Engineer: The target is a DUF2380 domain-containing protein from Hyphomicrobiales.

Target sequence: MRMANLTASVAIAVGVATSGPAAAAPVKAAVFDFELVDTSTEGQLQGVRDDQTQRLRRTTEDVREALEGAGLALVDIGPAREQLEDVKAVHDCVPCARTAAETLGADYAVLGHVQKVSNLILNINVQVVDVKTGKTVRGGSADIRGNTDESWDRGTRYLMKNSILKEPLPAAGAR

Starting minibinder: QNADEYQQQALDKLQELEENTDDGGDLDFLDRLKAHTKLIARMIRATKDPELKARMEKSFEGYVKRIEAMQ

The two are predicted to dock like this:
């Protein structure tokens, strides 16, 4: 028994066991709901489609999961939904998203939208804004060929892997 | 009317094209775009509301130019 040790084993934590004073709090992201910008000819006739609405939700969640996998902590945006309910296009109002993200305690505001040019030509767009500075620190676009769950998923994965998260996002002190 | 049936046939075919993902490379995608363009043109011709038709025509002009630039 190392009990003697106990008197000395206070080395407990001889700082060694601590990975240092609490590691810097994880960088927090507020990922706002993705929006559809439909400029297509067929959209003039078809209007809002439920399948596209469901894909927007899926895309939003996929982006959240990718950021979480990259080490960011996600904040619940529910409290900001009332604050944003009068904003016509959150993805097009960085100050709106920044202010909402600040209220939520986030370090980043993440804005996204899918632009539909036709049923065969779409693109997905993501922008990451540093809440403290108001600057966009990362942004990108990826083409989507076709309007299915699979094509949207592929475009989202490509955008996140090859553009947004190709390199680590700036650390909290690197903004 | 026959126009309504004509438009519905075009919409059904557009859905078929939309559900085909890009898995055959660029040549297959360009062929799908060409077929899609013809179906949109049919849809516009069948559209009776003149304001809607004019908006569709304007969007279509931009779309055709974009497709031509991809060739």
């Amino acid at each position: 028994m190392r009990m003697a040790n106990l008197t000395a084993s206070v080395a407990i934590a001889v700082g060694v066991a601590t990975s240092g004073p609490a590691a810097a709090a994880p960088v927090k992201a507020a990922v706002f709901d993705f929006e559809l910008v439909d400029t297509s000819t067929e959209g003039q006739l078809q209007g809002v489609r439920d399948d596209q609405t469901q894909r927007l939700r899926r895309t939003t969640e996929d982006v959240r999961e990718a950021l979480e996998g990259a080490g960011l902590a996600l904040v619940d945006i529910g409290p900001a939904r009332e604050q944003l309910e009068d904003v016509k296009a959150v993805h097009d109002c960085v100050p709106c998203a920044r202010t909402a993200a600040e209220t939520l305690g986030a370090d980043y505001a993440v804005l996204g939208h899918v632009q539909k040019v036709s049923n065969l030509i779409l693109n997905i767009n993501v922008q990451v804004v540093d809440v403290k500075t108001g600057k966009t620190v990362r942004g990108g676009s990826a083409d989507i060929r076709g309007n299915t769950d699979e094509s949207w998923d592929r475009g989202t994965r490509y955008l996140m892997k090859n553009s947004i998260l190709k390199e680590p996002l700036p650390a909290a002190g690197a903004r | 009317q026959n126009a309504d049936e004509y438009q519905q046939q075009a919409l059904d075919k557009l859905q078929e094209l939309e559900e085909n993902t890009d898995d055959g490379g660029d040549l297959d995608f360009l062929d799908r775009l060409k077929a899609h363009t013809k179906l949109i043109a049919r849809m516009i011709r069948a559209t009776k509301d003149p304001e809607l038709k004019a908006r569709m025509e304007k969007s279509f002009e931009g779309y055709v130019k974009r497709i031509e630039a991809m060739q």

Analyst: All structures and binding outcomes here are predictions, with no experimental measurements behind them.

Engineer: What does L52->A do in the binder's third helix?

Analyst: Computed binding goes down sharply. L52 rests against target Q44, which alanine hardly reaches. Binder M56 also loses its packing with Q44, and binder I44 and S59 lose theirs with target T41, so the leucine's bulk probably supports this whole patch.

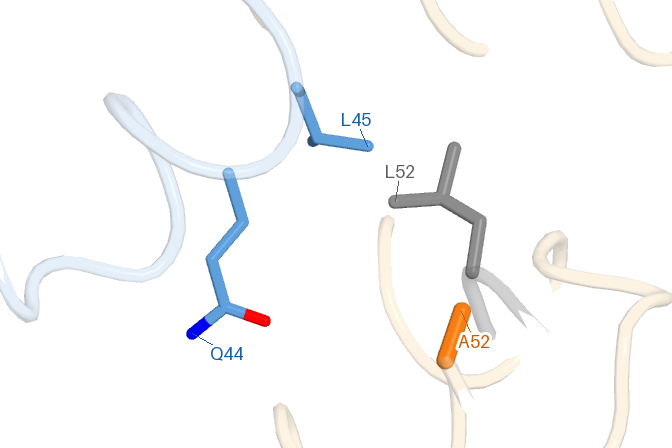
L52->A beside target Q44 and L45, with the old side chain gray, the new one orange and target residues blue. Throughout, dashed lines are the polar contacts of just the one model drawn; a bond that most other predictions lack is treated as absent in the text.

Engineer: What about H36->E, in the second helix?

Analyst: It gives a predicted gain and becomes the parent. Histidine hydrogen-bonds to target E42. Glutamate instead bonds to target S118 and the backbone of N119 and L120, while still leaning on L120. A carboxylate is a good acceptor for hydroxyls and backbone amides, which plausibly outweighs sitting near the negative E42.

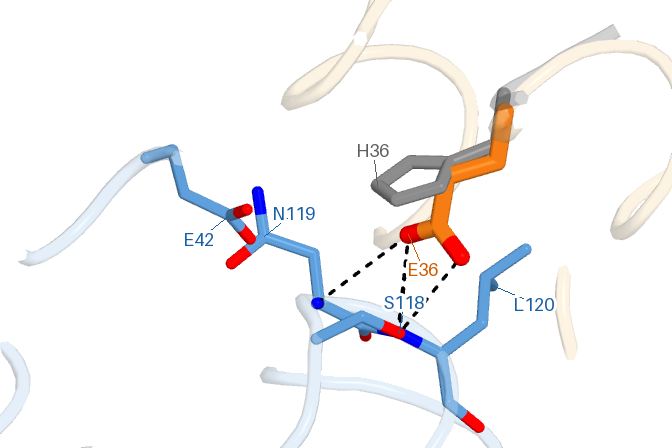
H36->E with target E42, S118, N119 and L120.

Engineer: And R66->H, in the third helix?

Analyst: Computed binding holds steady. Histidine lies against target V117 and I121 as arginine does, suggesting that this nonpolar patch doesn't need arginine's charge. The parent keeps R66.

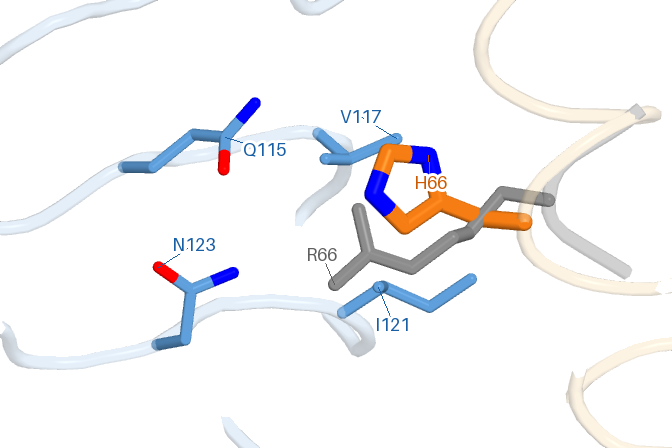
R66->H with target Q115, V117, I121 and N123.

Engineer: How does D31->E fare in the second helix?

Analyst: The prediction is essentially unchanged. Neither acid has a lasting contact with the target, so the extra length has no evident use, and D31 stays.

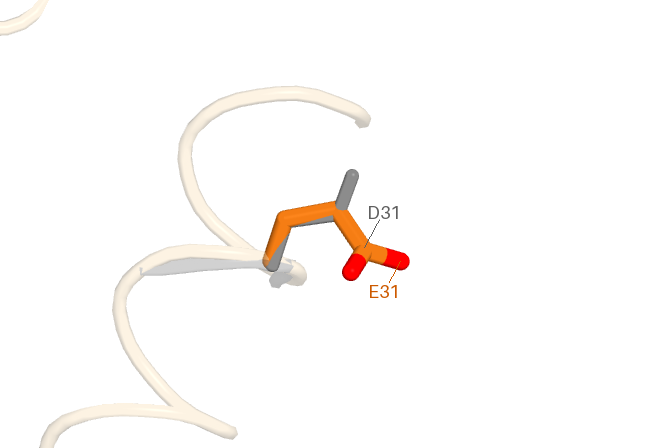
D31->E, with no target residue close enough to draw.

Engineer: What happens with S59->A, in the third helix?

Analyst: This design is predicted to match the parent. Serine hydrogen-bonds to target Q44 and the backbone of T39, while alanine keeps only the packing against target T41. Those bonds may add little beyond what water would supply. S59 is retained.

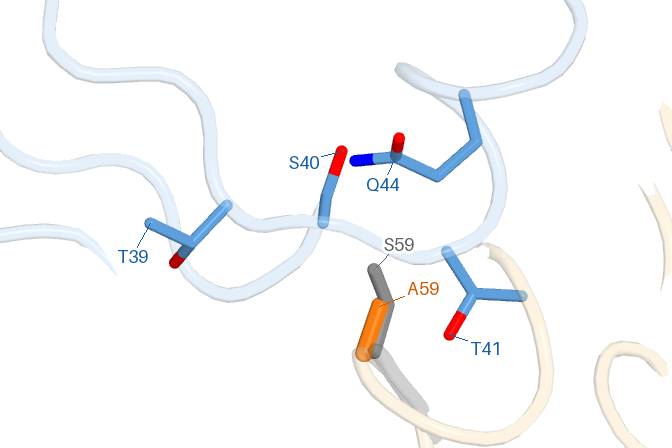
S59->A with target T39, S40, T41 and Q44.

Engineer: And A3->D, early in the first helix?

Analyst: There is no predicted gain or loss, and A3 stays. Neither residue engages the target steadily. Hydrogen bonds appear elsewhere, between the backbones of binder E18 and target N147 and from binder R55 to target Q44, without evident benefit.

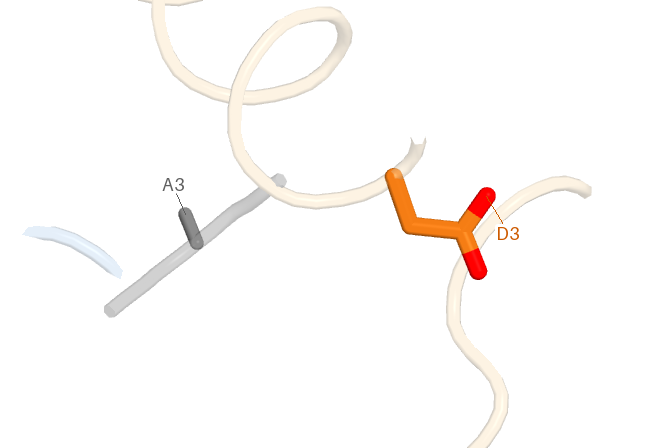
A3->D, with the old binder laid onto the new pose and no target residue nearby.

Engineer: What does R32->V do in the second helix?

Analyst: It brings a large predicted loss. Both residues only graze target L120, and binder M70 loses its contact with target I121, which hardly explains so big a drop. Valine's branched side chain suits helices poorly, so it may unsettle this one.

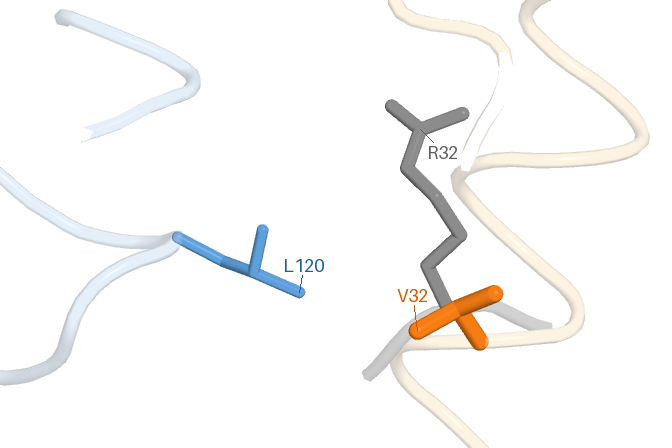
R32->V beside target L120.

Engineer: How about I67->V, in the third helix?

Analyst: Computed binding stays level. Either side chain just brushes target I121, so trimming a methyl group appears to cost little. The parent keeps I67.

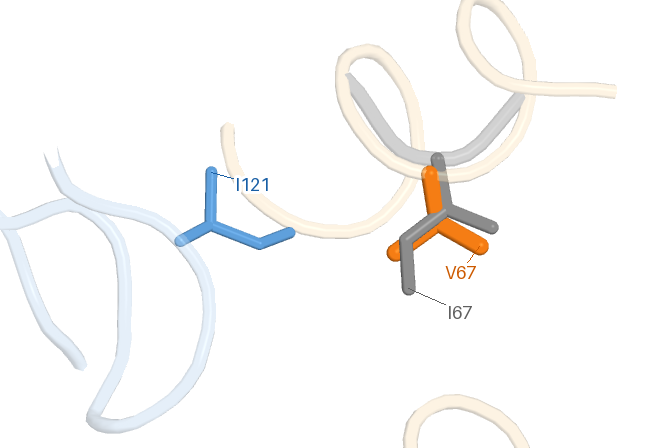
I67->V beside target I121.

Engineer: What comes of F29->W, in the second helix?

Analyst: The prediction is about the same. Phenylalanine lies against target L120 and R145. Tryptophan keeps the R145 packing, gives up that with L120, and hydrogen-bonds to the backbone of both. It looks like an even trade between aromatics, and F29 stays.

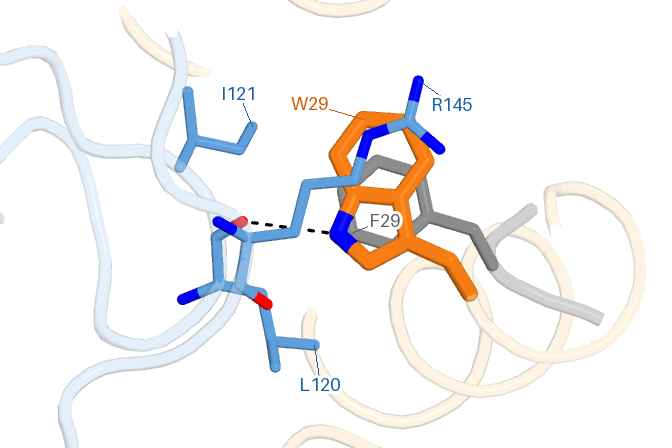
F29->W with target L120, I121 and R145.

Engineer: Back in the third helix, what does R66->A do?

Analyst: It leaves computed binding where it was. Alanine still touches target I121 but no longer reaches V117, so a long side chain seems dispensable in this parent. The substitution isn't carried forward.

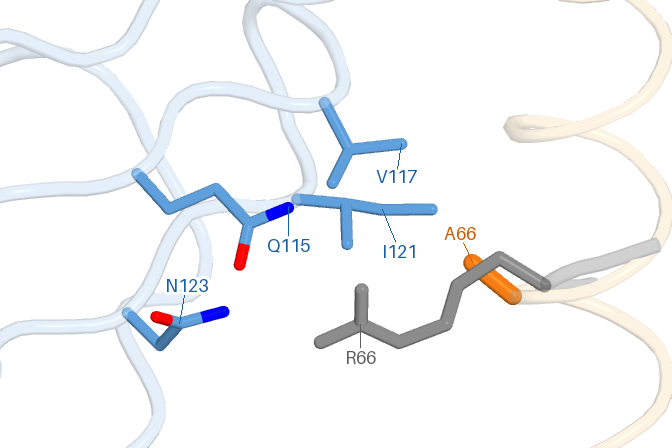
R66->A with target Q115, V117, I121 and N123.

Engineer: And Q1->M, at the binder's N-terminus?

Analyst: Computed binding goes up, making H36->E + Q1->M the parent. Neither residue at position 1 has a stable target contact. Elsewhere, binder R32 settles against target L120 and binder S59 against target S40, while binder Q7 and L11 leave target L45, and L11 also leaves target Q46. Any benefit seems indirect, and the contacts don't establish its cause.

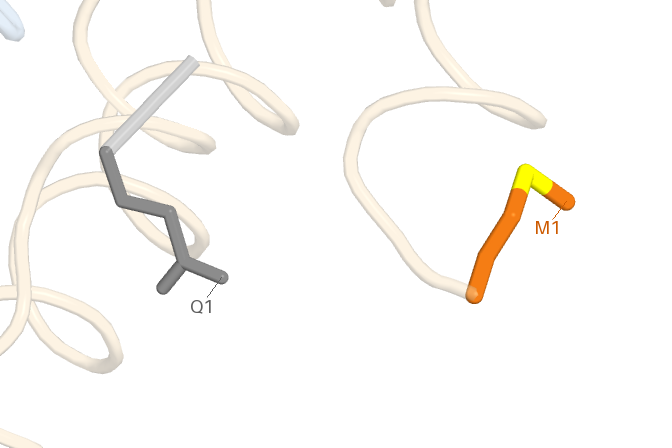
Q1->M, with the old binder laid onto the new pose and no target residue nearby.

Engineer: What follows from G62->L, in the third helix?

Analyst: A predicted loss follows. Glycine sits at the edge of target V117, whereas leucine finds no lasting contact and the binder shifts. Binder R32 leaves target L120, and the first helix regains its contacts with target L45 and Q46. The parent's pose may lack room for a bulky residue here.

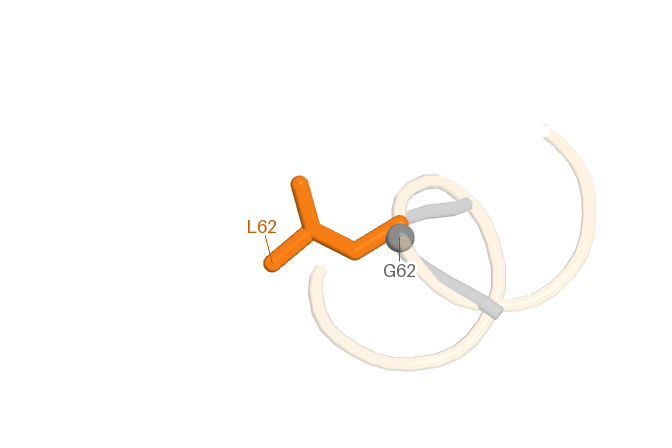
G62->L, with no target residue close enough to draw.

Engineer: How does R55->L fare in the same helix?

Analyst: Computed binding barely moves. Leucine rests on target Q44 as arginine does, so an aliphatic surface seems sufficient. R55 remains in the parent.

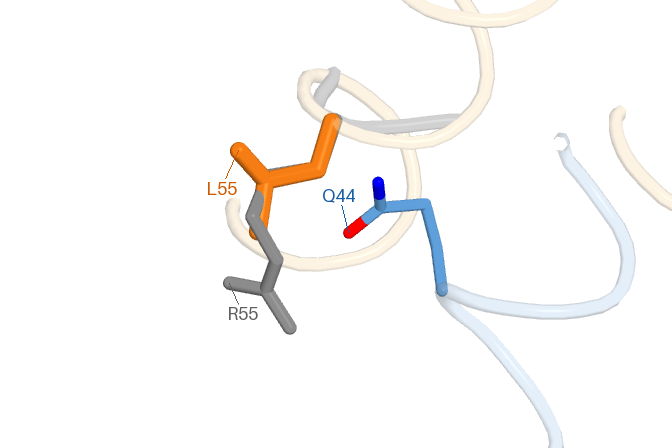
R55->L beside target Q44.

Engineer: What about F29->D, in the second helix?

Analyst: Computed binding goes down steeply. Phenylalanine covers target L120 and R145, but the aspartate design has no reliable placement, so its contacts can't be read. Since tryptophan is tolerated, the site probably needs a broad nonpolar face that a small acid can't supply, even with an arginine nearby.

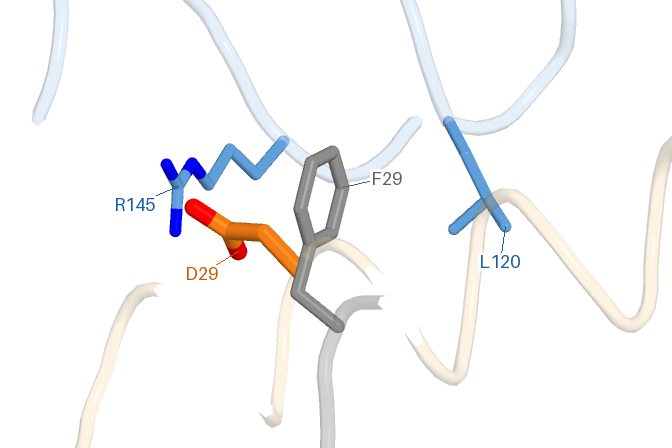
F29->D laid onto the parent's pose, with target L120 and R145.

Engineer: What does S59->A do on the current parent?

Analyst: Again the prediction is flat, and serine stays. Alanine preserves the packing with target S40 and T41 while dropping the hydrogen bonds to target Q44 and the T39 backbone. The hydroxyl appears optional in both backgrounds.

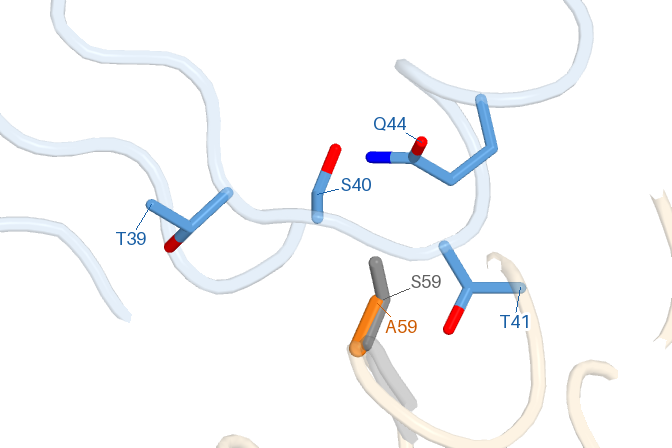
S59->A with target T39, S40, T41 and Q44.

Engineer: And next door, F60->S?

Analyst: That is a predicted loss. The backbone hydrogen bond to target T41 survives, though binder S59 comes away from target S40 and the first helix picks up contacts with target L45 and R49. Position 60's own contact doesn't explain the result, but the ring may brace the binder's core.

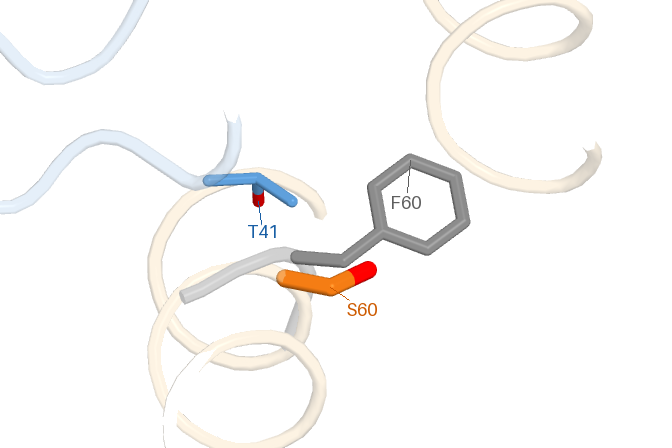
F60->S beside target T41.

Engineer: How does R66->Q turn out?

Analyst: Computed binding goes down. Glutamine keeps arginine's contact with target V117 but loses I121, and the binder repositions. Histidine and alanine both keep I121 and are tolerated, so that contact may matter more than charge, although those designs come from the previous parent.

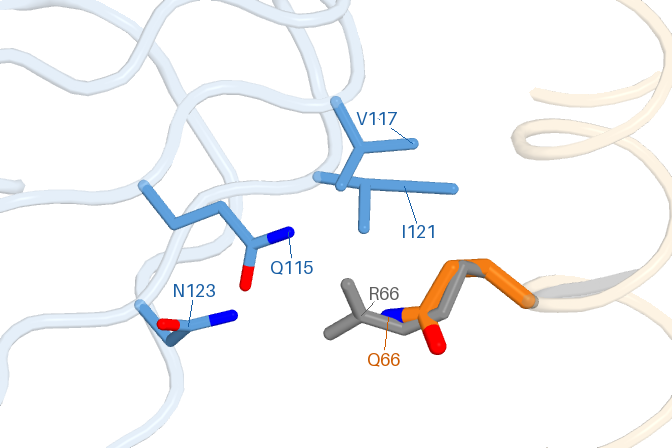
R66->Q with target Q115, V117, I121 and N123.

Engineer: What about D26->E, in the second helix?

Analyst: The substitution gives a predicted loss. Both acids form a salt bridge with target R145, so charge doesn't account for it. Binder S59 leaves target S40 and the first helix returns to target L45 and Q46, hinting that the longer side chain alters the fit.

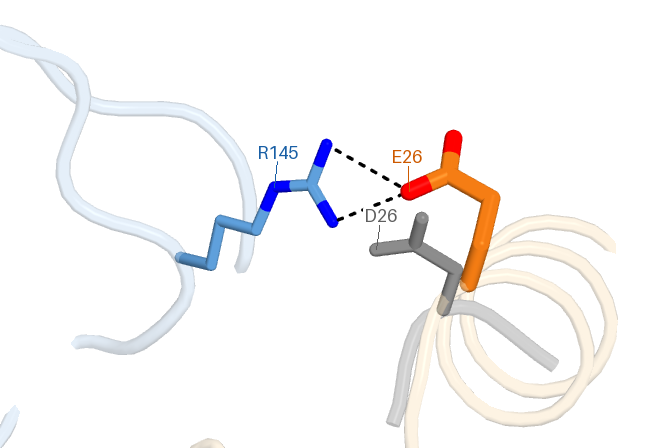
D26->E beside target R145.

Engineer: Which design is best overall?

Analyst: It is H36->E + Q1->M, with a large predicted gain over the start and a confidently modelled interface.

Final sequence: MNADEYQQQALDKLQELEENTDDGGDLDFLDRLKAETKLIARMIRATKDPELKARMEKSFEGYVKRIEAMQ

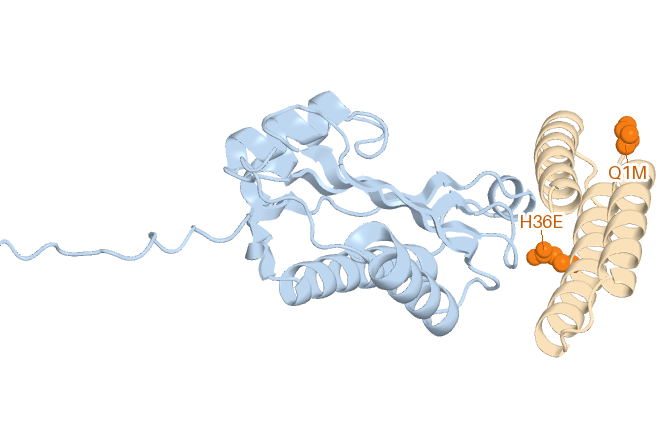
The final complex, with the target pale blue, the binder pale orange, and binder M1 and E36 as orange spheres.

Engineer: What does this target want from a binder?

Analyst: The predictions favor an interface carried by the binder's second and third helices. Facing the target loop from V117 to I121, they favor glutamate at binder position 36 to accept hydrogen bonds, surrounded by packing from binder L33, Y63 and M70. Beside target R145, they favor an aromatic at binder position 29 and aspartate over glutamate at 26.

Against target T41, Q44 and L45, the models place nonpolar binder residues I40, I44, L52 and M56, with leucine strongly preferred to alanine at 52. Methionine is favored at position 1 for unclear reasons. Position 55 tolerates leucine, 59 alanine, and 66 histidine or alanine.

The predictions argue against aspartate at binder position 29, leucine at 62 and glutamine at 66. They also disfavor valine at 32 and serine at 60, where side chains with little direct contact may still hold the binding helices in shape.